Target, the noncanonical pyrimidine nucleotidase (YjjG family) of a Flammeovirgaceae bacterium: MESVTKLFFDLDHTLWDYDTNARATLLDLYSTFELARFFIDEIHFVQIFKQKNDQLWHRYNLGEIDKFEIRNHRFGYILNAVKNKDINLAQELSNQFIIECPRKKELMPNARKVLDKLSKDFELGIITNGFDETQHTKLKYSNIDHYFKWVVTSESSGYRKPARGIFDFTLDCSEGTQGDMVVIGDNLQTDILGANNAGWKSVWYNPQKESIRPCQLQVHDLIELPMLFL

Starting minibinder, 79 residues: GLTLKDIEAILNEPRKKSIDKDPAVLIAQLMQVAKDDPALGDAIVKLLDSVSSDDLNAFLKKQGLDVNADNFRKNIRMV

This is the structural model for those sequences.
């Protein structure tokens, strides 16, 4: 990592604790919309959300669906899993989730501590497939927006990881070269594949210690990152 | 055995469905196929290791994939 001067982090699941924050939001929705009428319990609702949401984001990242499918149809699929076809309720849940979830503030373990350390020696940025307003809201409400000189989203660049375009956009706006750049992210098929294909360095954030084929520099806790760049 | 023609066939299904035709997205789709079917994934890795870099580079160029043989092998091995 000798030439690296610019560190680009994915946001969701890498710095911002999506699972914890989404769960908290879902529990609020469960109570507010009296979802006990349709689901076995709160755990059942959260599990169905995670299953459907993970499937939709996988398809989005693979280029099979667009932002509209996630934003406008996600809760329809979730309600359909318990045989509820109430389109109006699905839309209300979606609207409230999009507003409330980005305002949650939980971060992945050691995220703030590591950002404090790395910001002293490196320029920091965000590179995310998430939506522009929601990603900025997450940064603001978790109080980490001040660390980042650049926030590159799928909407601001016009491309989603792993497509080359988002990385080329990022090079241009940061005035960097490929040798200056590293991506830190949790997703092999977007963050790591995209960075490698663009000629950037990459670090896989793998807190679950998944190892299918060991071939990529990885950390299991963000606190390990400073040792890689010194 | 598995051949590069088989890889081409695998790429054609996701290519038809993809909103984004970027080469990296197509590689991500191949990675997902390998992840969903580990036996096929292992066969793909073996095939890619057995073909020459020249043959693989020519295949990748024909497919419109802006990636060299070494990086392509690396990407598939990650899953």
């Amino acid at each position: 990592m000798e030439s690296v001067t610019k560190l680009f982090f994915d946001l969701d699941h890498t710095l911002w604790d999506y699972d914890t924050n989404a769960r908290a939001t879902l529990l609020d929705l469960y109570s507010t919309f009296e979802l006990a009428r349709f689901f076995i319990d709160e755990i059942h609702f959260v599990q169905i959300f995670k299953q459907k949401n993970d499937q939709l984001w996988h398809r989005y990242n693979l280029g099979e669906i667009d932002k509209f499918e996630i934003r406008n149809h996600r809760f329809g699929y979730i309600l359909n899993a318990v045989k509820n076809k109430d389109i109006n309720l699905a839309q209300e849940l979606s609207n409230q989730f999009i507003i409330e979830c980005p305002r949650k503030k939980e971060l992945m373990p050691n995220a703030r501590k590591v950002l404090d350390k790395l910001s002293k020696d490196f320029e920091l940025g965000i590179i995310t497939n998430g939506f522009d307003e929601t990603q900025h809201t997450k940064l603001k409400y978790s109080n980490i927006d001040h660390y980042f000189k650049w926030v590159v989203t799928s909407e601001s660049s016009g491309y989603r990881k792993p497509a080359r375009g988002i990385f080329d956009f990022t090079l241009d706006c940061s005035e960097g070269t490929q040798g200056d750049m590293v991506v830190i992210g949790d997703n092999l098929q977007t963050d790591i594949l995209g960075a490698n294909n663009a000629g950037w360095k990459s670090v896989w954030y793998n807190p679950q210690k998944e190892s299918i084929r060991p071939c990529q520099l990885q950390v299991h806790d963000l606190i390990e990152l400073p040792m890689l760049f010194l | 055995g598995l051949t590069l023609k088989d890889i081409e066939a695998i790429l054609n299904e996701p290519r038809k469905k993809s909103i984004d035709k970027d080469p990296a997205v197509l590689i991500a789709q191949l990675m997902q196929v390998a992840k969903d079917d580990p036996a096929l994934g292992d066969a793909i890795v073996k095939l890619l290791d057995s073909v020459s870099s020249d043959d693989l580079n020519a295949f990748l160029k024909k497919q419109g994939l802006d990636v060299n043989a070494d990086n392509f092998r690396k990407n598939i091995r990650m899953v």

The site ran from target Leu62 and Gly63, across Pro162, Ala163 and Arg164, to a nonpolar patch of Leu188, Ile192 and Leu193 bordered by Gln189 and Arg213. The binder covered it mainly with helix 2, the preceding loop and helix 5. All structures and binding effects here were computed, not measured, and may be mistaken.

## Design 1: Ile19→Thr

Ile19→Thr, in the binder loop before helix 2, left predicted binding essentially unchanged. Isoleucine had made a backbone-to-backbone hydrogen bond with target Gly63, whereas threonine only grazed that residue, apparently at little cost. The starting design remained the parent sequence.

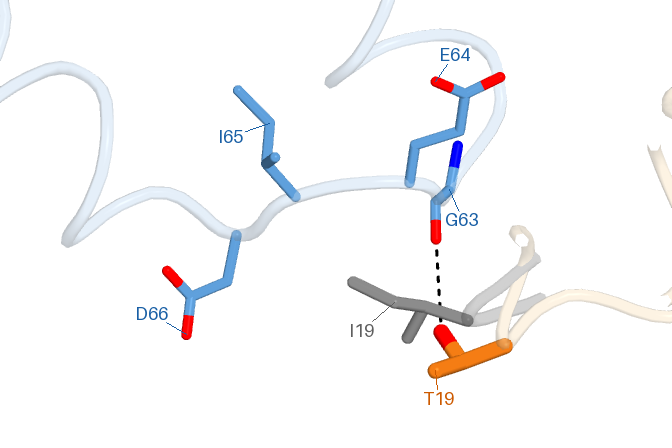
Ile19→Thr, with the old side chain in gray, the new one in orange and target Gly63 to Asp66 in blue. Here and below, any dashes link polar atoms that lie close in one sampled model; the text counts only contacts that most of the models share.

## Design 2: Met78→Asp

In helix 5, Met78→Asp brought a large predicted loss and was discarded. Methionine had rested against target Leu188, Ile192 and Cys215. The variant could not be placed reliably, but a short, charged side chain probably suited this nonpolar surface poorly.

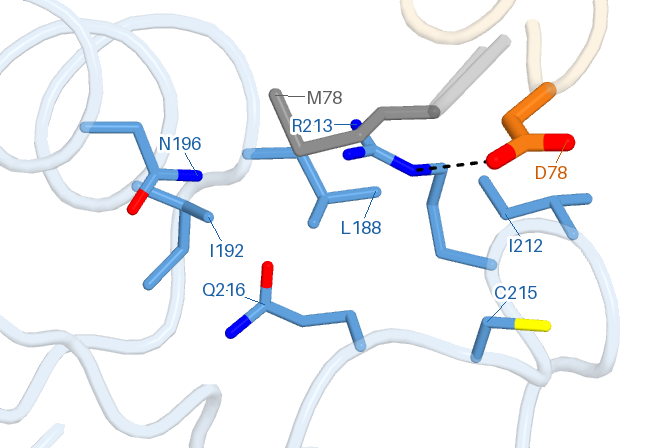
Met78→Asp amid target residues including Leu188, Ile192 and Cys215.

## Design 3: Gln32→Trp

The helix 2 change Gln32→Trp was predicted to be roughly neutral and was not kept. A hydrogen bond to target Gln189 gave way to hydrogen bonding and packing with target His58. Elsewhere the binder gained contacts with target Leu62 and Glu64 and lost some with Leu193, so the exchanges may have cancelled.

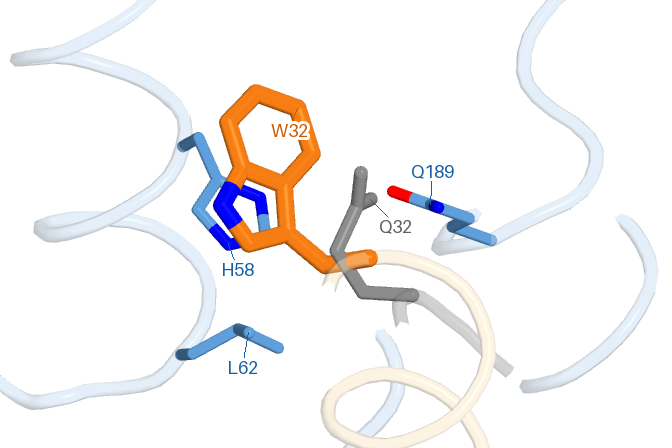
Gln32→Trp beside target His58, Leu62 and Gln189.

## Design 4: Ile76→Lys

With Ile76→Lys in helix 5, the design was expected to be a much weaker binder, and it was dropped. Isoleucine had only brushed target Arg213, and the variant had no dependable pose, so the contacts offered no explanation. Possibly isoleucine supported the binder's own fold.

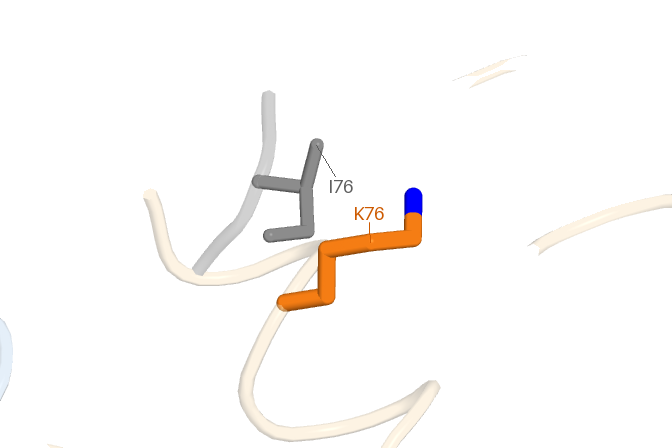
Ile76→Lys, with no target residue near enough to be drawn.

## Design 5: Asn71→Leu

Asn71→Leu, also in helix 5, was predicted to improve binding. Asparagine had made no lasting contact, whereas leucine lay against target Asn196 and Asn197. The bulkier side chain may simply have reached this polar edge better. The change entered the parent sequence.

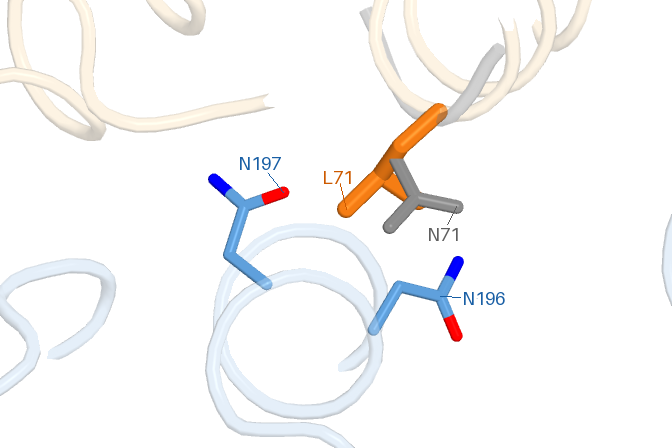
Asn71→Leu beside target Asn196 and Asn197.

## Design 6: Lys74→Gln

A turn further along helix 5, Lys74→Gln gave a large predicted gain and was carried forward. Local contacts did not explain it, as both side chains merely skirted target Asn196. Elsewhere, binder Ser18 and Asp20 gained hydrogen bonds to the target's Gly63 backbone, and Asp20 formed a salt bridge with target Arg160, while a few other contacts lapsed. Removing the positive charge may have let the binder settle differently.

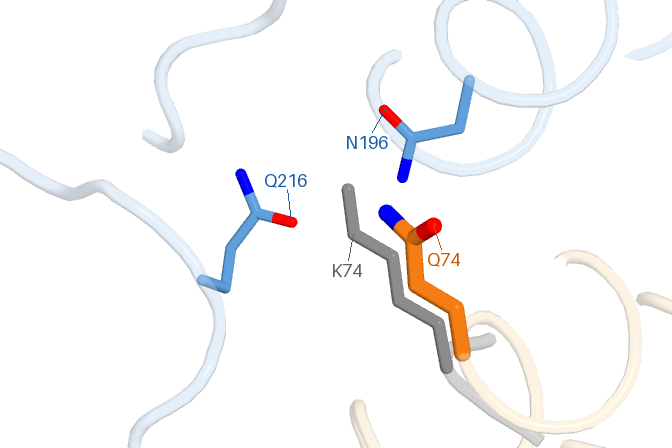
Lys74→Gln near target Asn196 and Gln216.

## Design 7: Gln32→Ala

Gln32→Ala was predicted to destabilize the complex greatly. In the parent sequence, glutamine hydrogen-bonded to target His58 and Gln189 and leaned on Leu62. Alanine scarcely reached them, and binder Ser18 and Asp20 lost their bonds to target Gly63. The position seemed to need a side chain able to span the gap, and glutamine stayed.

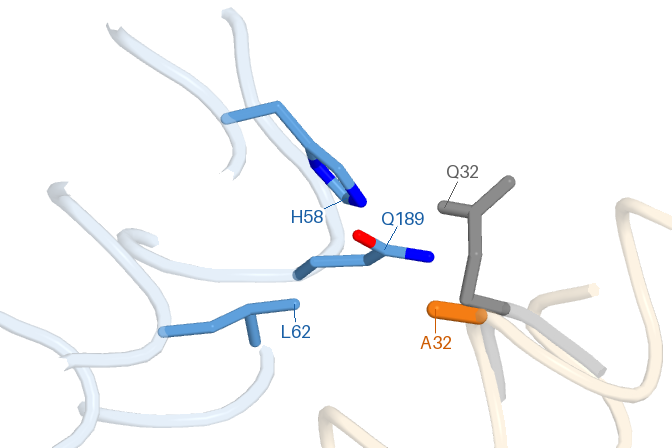
Gln32→Ala with target His58, Leu62 and Gln189.

## Design 8: Ala24→Asn

The design bearing Ala24→Asn, early in helix 2, was predicted to bind more tightly. Asparagine preserved alanine's packing against target Pro162 and added hydrogen bonds to that residue's backbone and to target Asn197. Its amide probably helped by linking two parts of the site, as a methyl group could not. This design became the parent sequence.

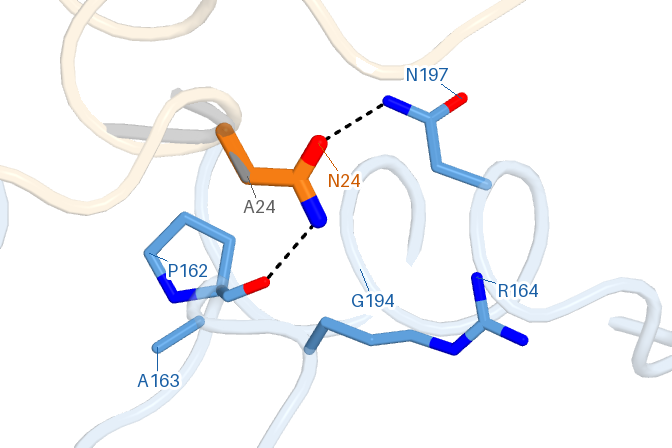
Ala24→Asn among target Pro162, Ala163, Arg164, Gly194 and Asn197.

## Design 9: Met78→Val

Met78→Val was predicted to impair binding and was set aside. Methionine had by now settled against target Ile192, Leu193 and Gln216, while valine made only glancing contact with Ile212, and the binder's C-terminal hydrogen bonds rearranged. Nonpolar character alone appeared insufficient without methionine's length and flexibility.

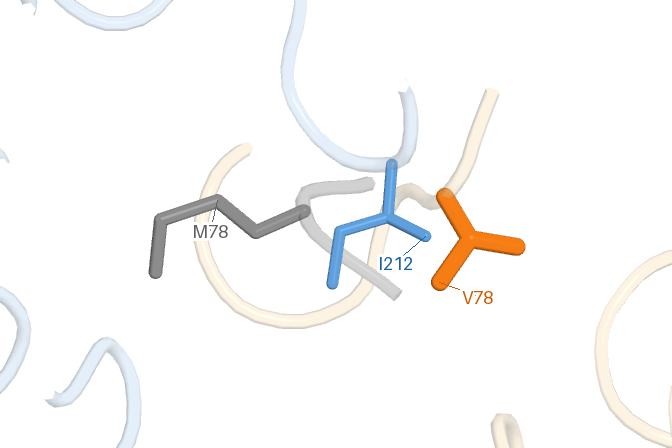
Met78→Val near target Ile212, with the old binder superimposed on the new pose.

## Design 10: Ile27→Leu

A predicted loss followed Ile27→Leu in helix 2, so isoleucine was retained. Both isomers contacted target Leu193, but with leucine, binder Met78 lost its hold on that residue and binder Lys17 lost its salt bridge to target Glu64. Other contacts formed, leaving the cause uncertain, though the altered branching may have shifted the fit.

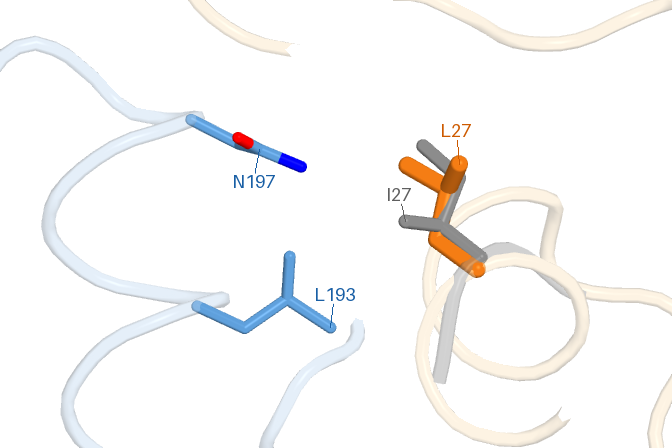
Ile27→Leu beside target Leu193 and Asn197.

## Design 11: Ile19→Glu

Ile19→Glu was expected to make a weaker binder and was not adopted. Besides its backbone bond to target Gly63, isoleucine now lay along Glu64, Ile65 and Asp66. Glutamate held no stable contact, and neighboring binder Lys17 and Ser18 lost interactions too. Repulsion from the acidic target loop was a likely cause.

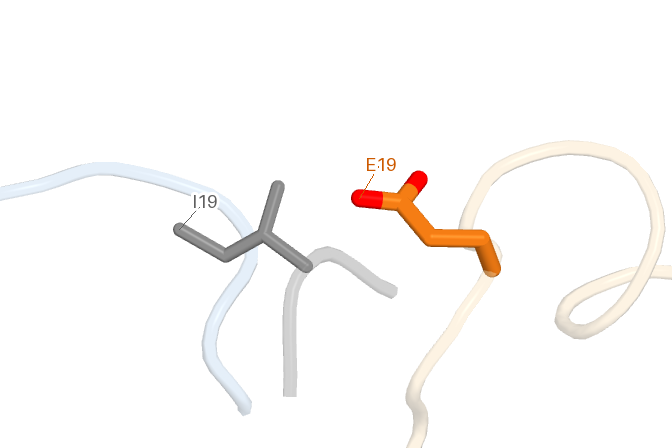
Ile19→Glu, with the old binder overlaid on the new pose and no target residue close enough to show.

## Design 12: Asp20→His

At the next loop position, Asp20→His was predicted to destabilize the complex. The salt bridge to target Arg160 became a hydrogen bond, and the backbone bond to target Gly63 disappeared. A mostly neutral histidine was presumably a poorer partner for arginine, and the parent sequence kept aspartate.

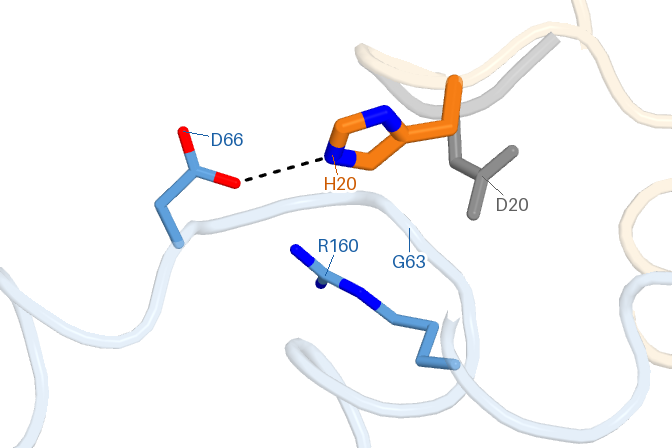
Asp20→His with target Gly63, Asp66 and Arg160.

## Design 13: Leu71→Gln

Leu71→Gln made little difference to predicted binding, and leucine stayed. By this stage leucine touched target Asn196 and Asn197 only lightly. Glutamine hydrogen-bonded to the Asn197 backbone, while binder Asn24 lost its packing against that residue. The position thus appeared to accept either polar or nonpolar chemistry.

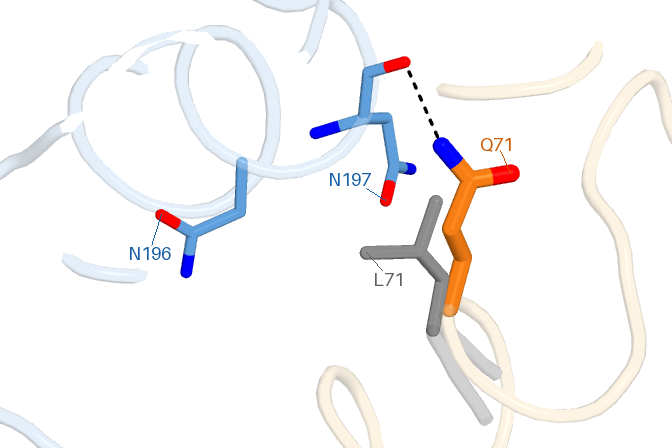
Leu71→Gln next to target Asn196 and Asn197.

## Design 14: Gln74→Glu

Neither gain nor loss was predicted for Gln74→Glu, which was not kept. Glutamine had hardly met target Asn196 and Gln216, and glutamate found no steady partner. This suggested that the earlier gain here owed more to removing lysine than to any bond made by glutamine.

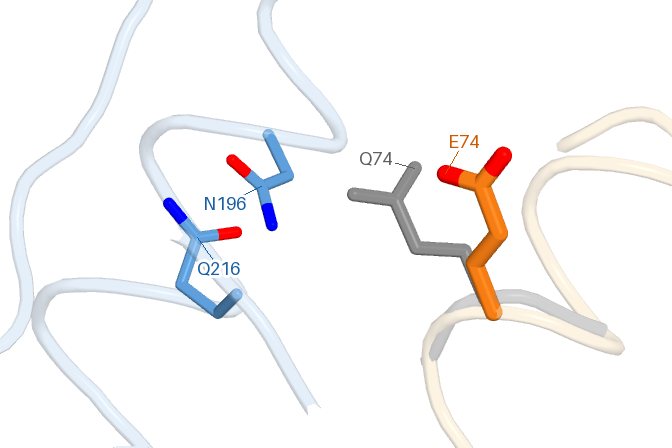
Gln74→Glu near target Asn196 and Gln216.

## Design 15: Asp42→Glu

With Asp42→Glu in helix 3, the design was predicted to bind about as well as the parent sequence, which stood. Aspartate's salt bridge with target Arg213 dwindled to a marginal contact, implying that this ion pair contributed little.

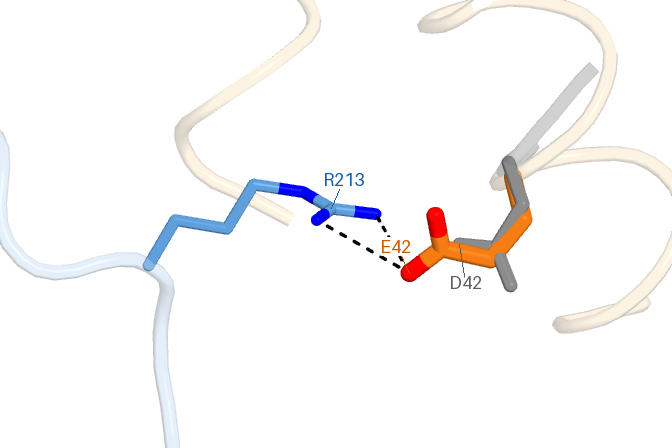
Asp42→Glu beside target Arg213.

## Design 16: Asp22→Asn

Asp22→Asn, just before helix 2, was predicted to impair binding severely and was rejected. Packing against target Ala163 survived, but the hydrogen bond to the Arg164 backbone vanished, as did bonds from binder Lys17, Ser18 and Asp20 to target Gly63 and Glu64. The carboxylate, a strong acceptor for backbone NH groups, may have anchored the whole loop.

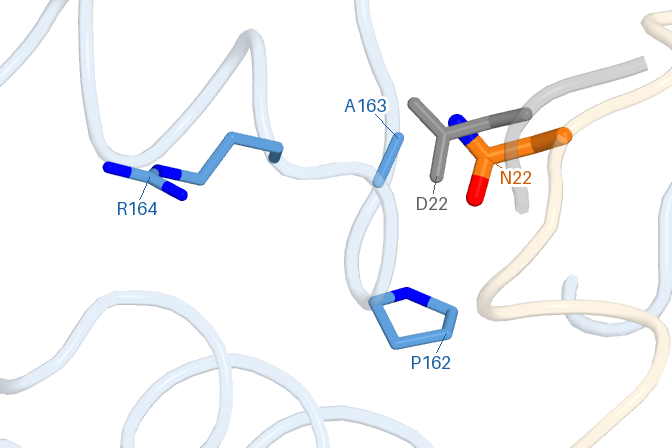
Asp22→Asn with target Pro162, Ala163 and Arg164.

## The resulting binder and the target's preferences

The best sequence was design 8, combining Asn71→Leu + Lys74→Gln + Ala24→Asn. It was predicted to bind far more tightly than the starting design, through a confidently modelled interface.

Final sequence: GLTLKDIEAILNEPRKKSIDKDPNVLIAQLMQVAKDDPALGDAIVKLLDSVSSDDLNAFLKKQGLDVNADLFRQNIRMV

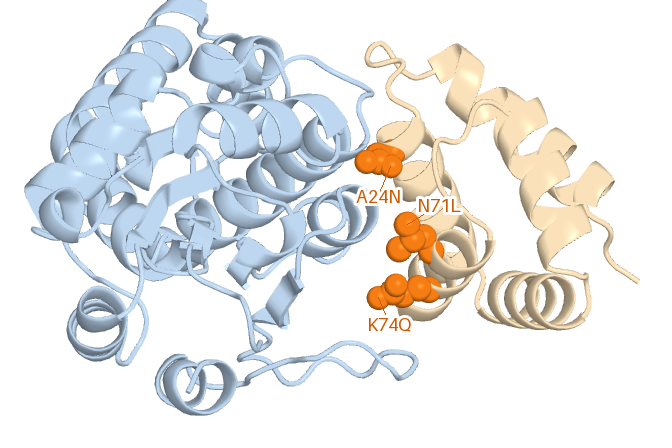
The whole final complex, with the target in pale blue, the binder in pale orange and the changed side chains Asn24, Leu71 and Gln74 as orange spheres.

The predictions favored a binder loop with aspartate at position 20, facing target Arg160, and at 22, facing the Arg164 backbone. An uncharged residue suited position 19, beside the target's acidic loop. Helix 2 did best with asparagine at 24 to link target Pro162 and Asn197, isoleucine at 27 against Leu193, and a long hydrogen-bonding side chain at 32 to reach His58. In helix 5, methionine at 78 suited the target's nonpolar patch. There was more latitude at binder positions 71 (leucine or glutamine), 74 (glutamine or glutamate) and 42 (either acid).

The same predictions argued against lysine at binder position 74 or 76, glutamate at 19, shorter side chains at 32 or 78, and loss of either loop carboxylate. Even close substitutes, such as asparagine at 22 and leucine at 27, carried a predicted cost.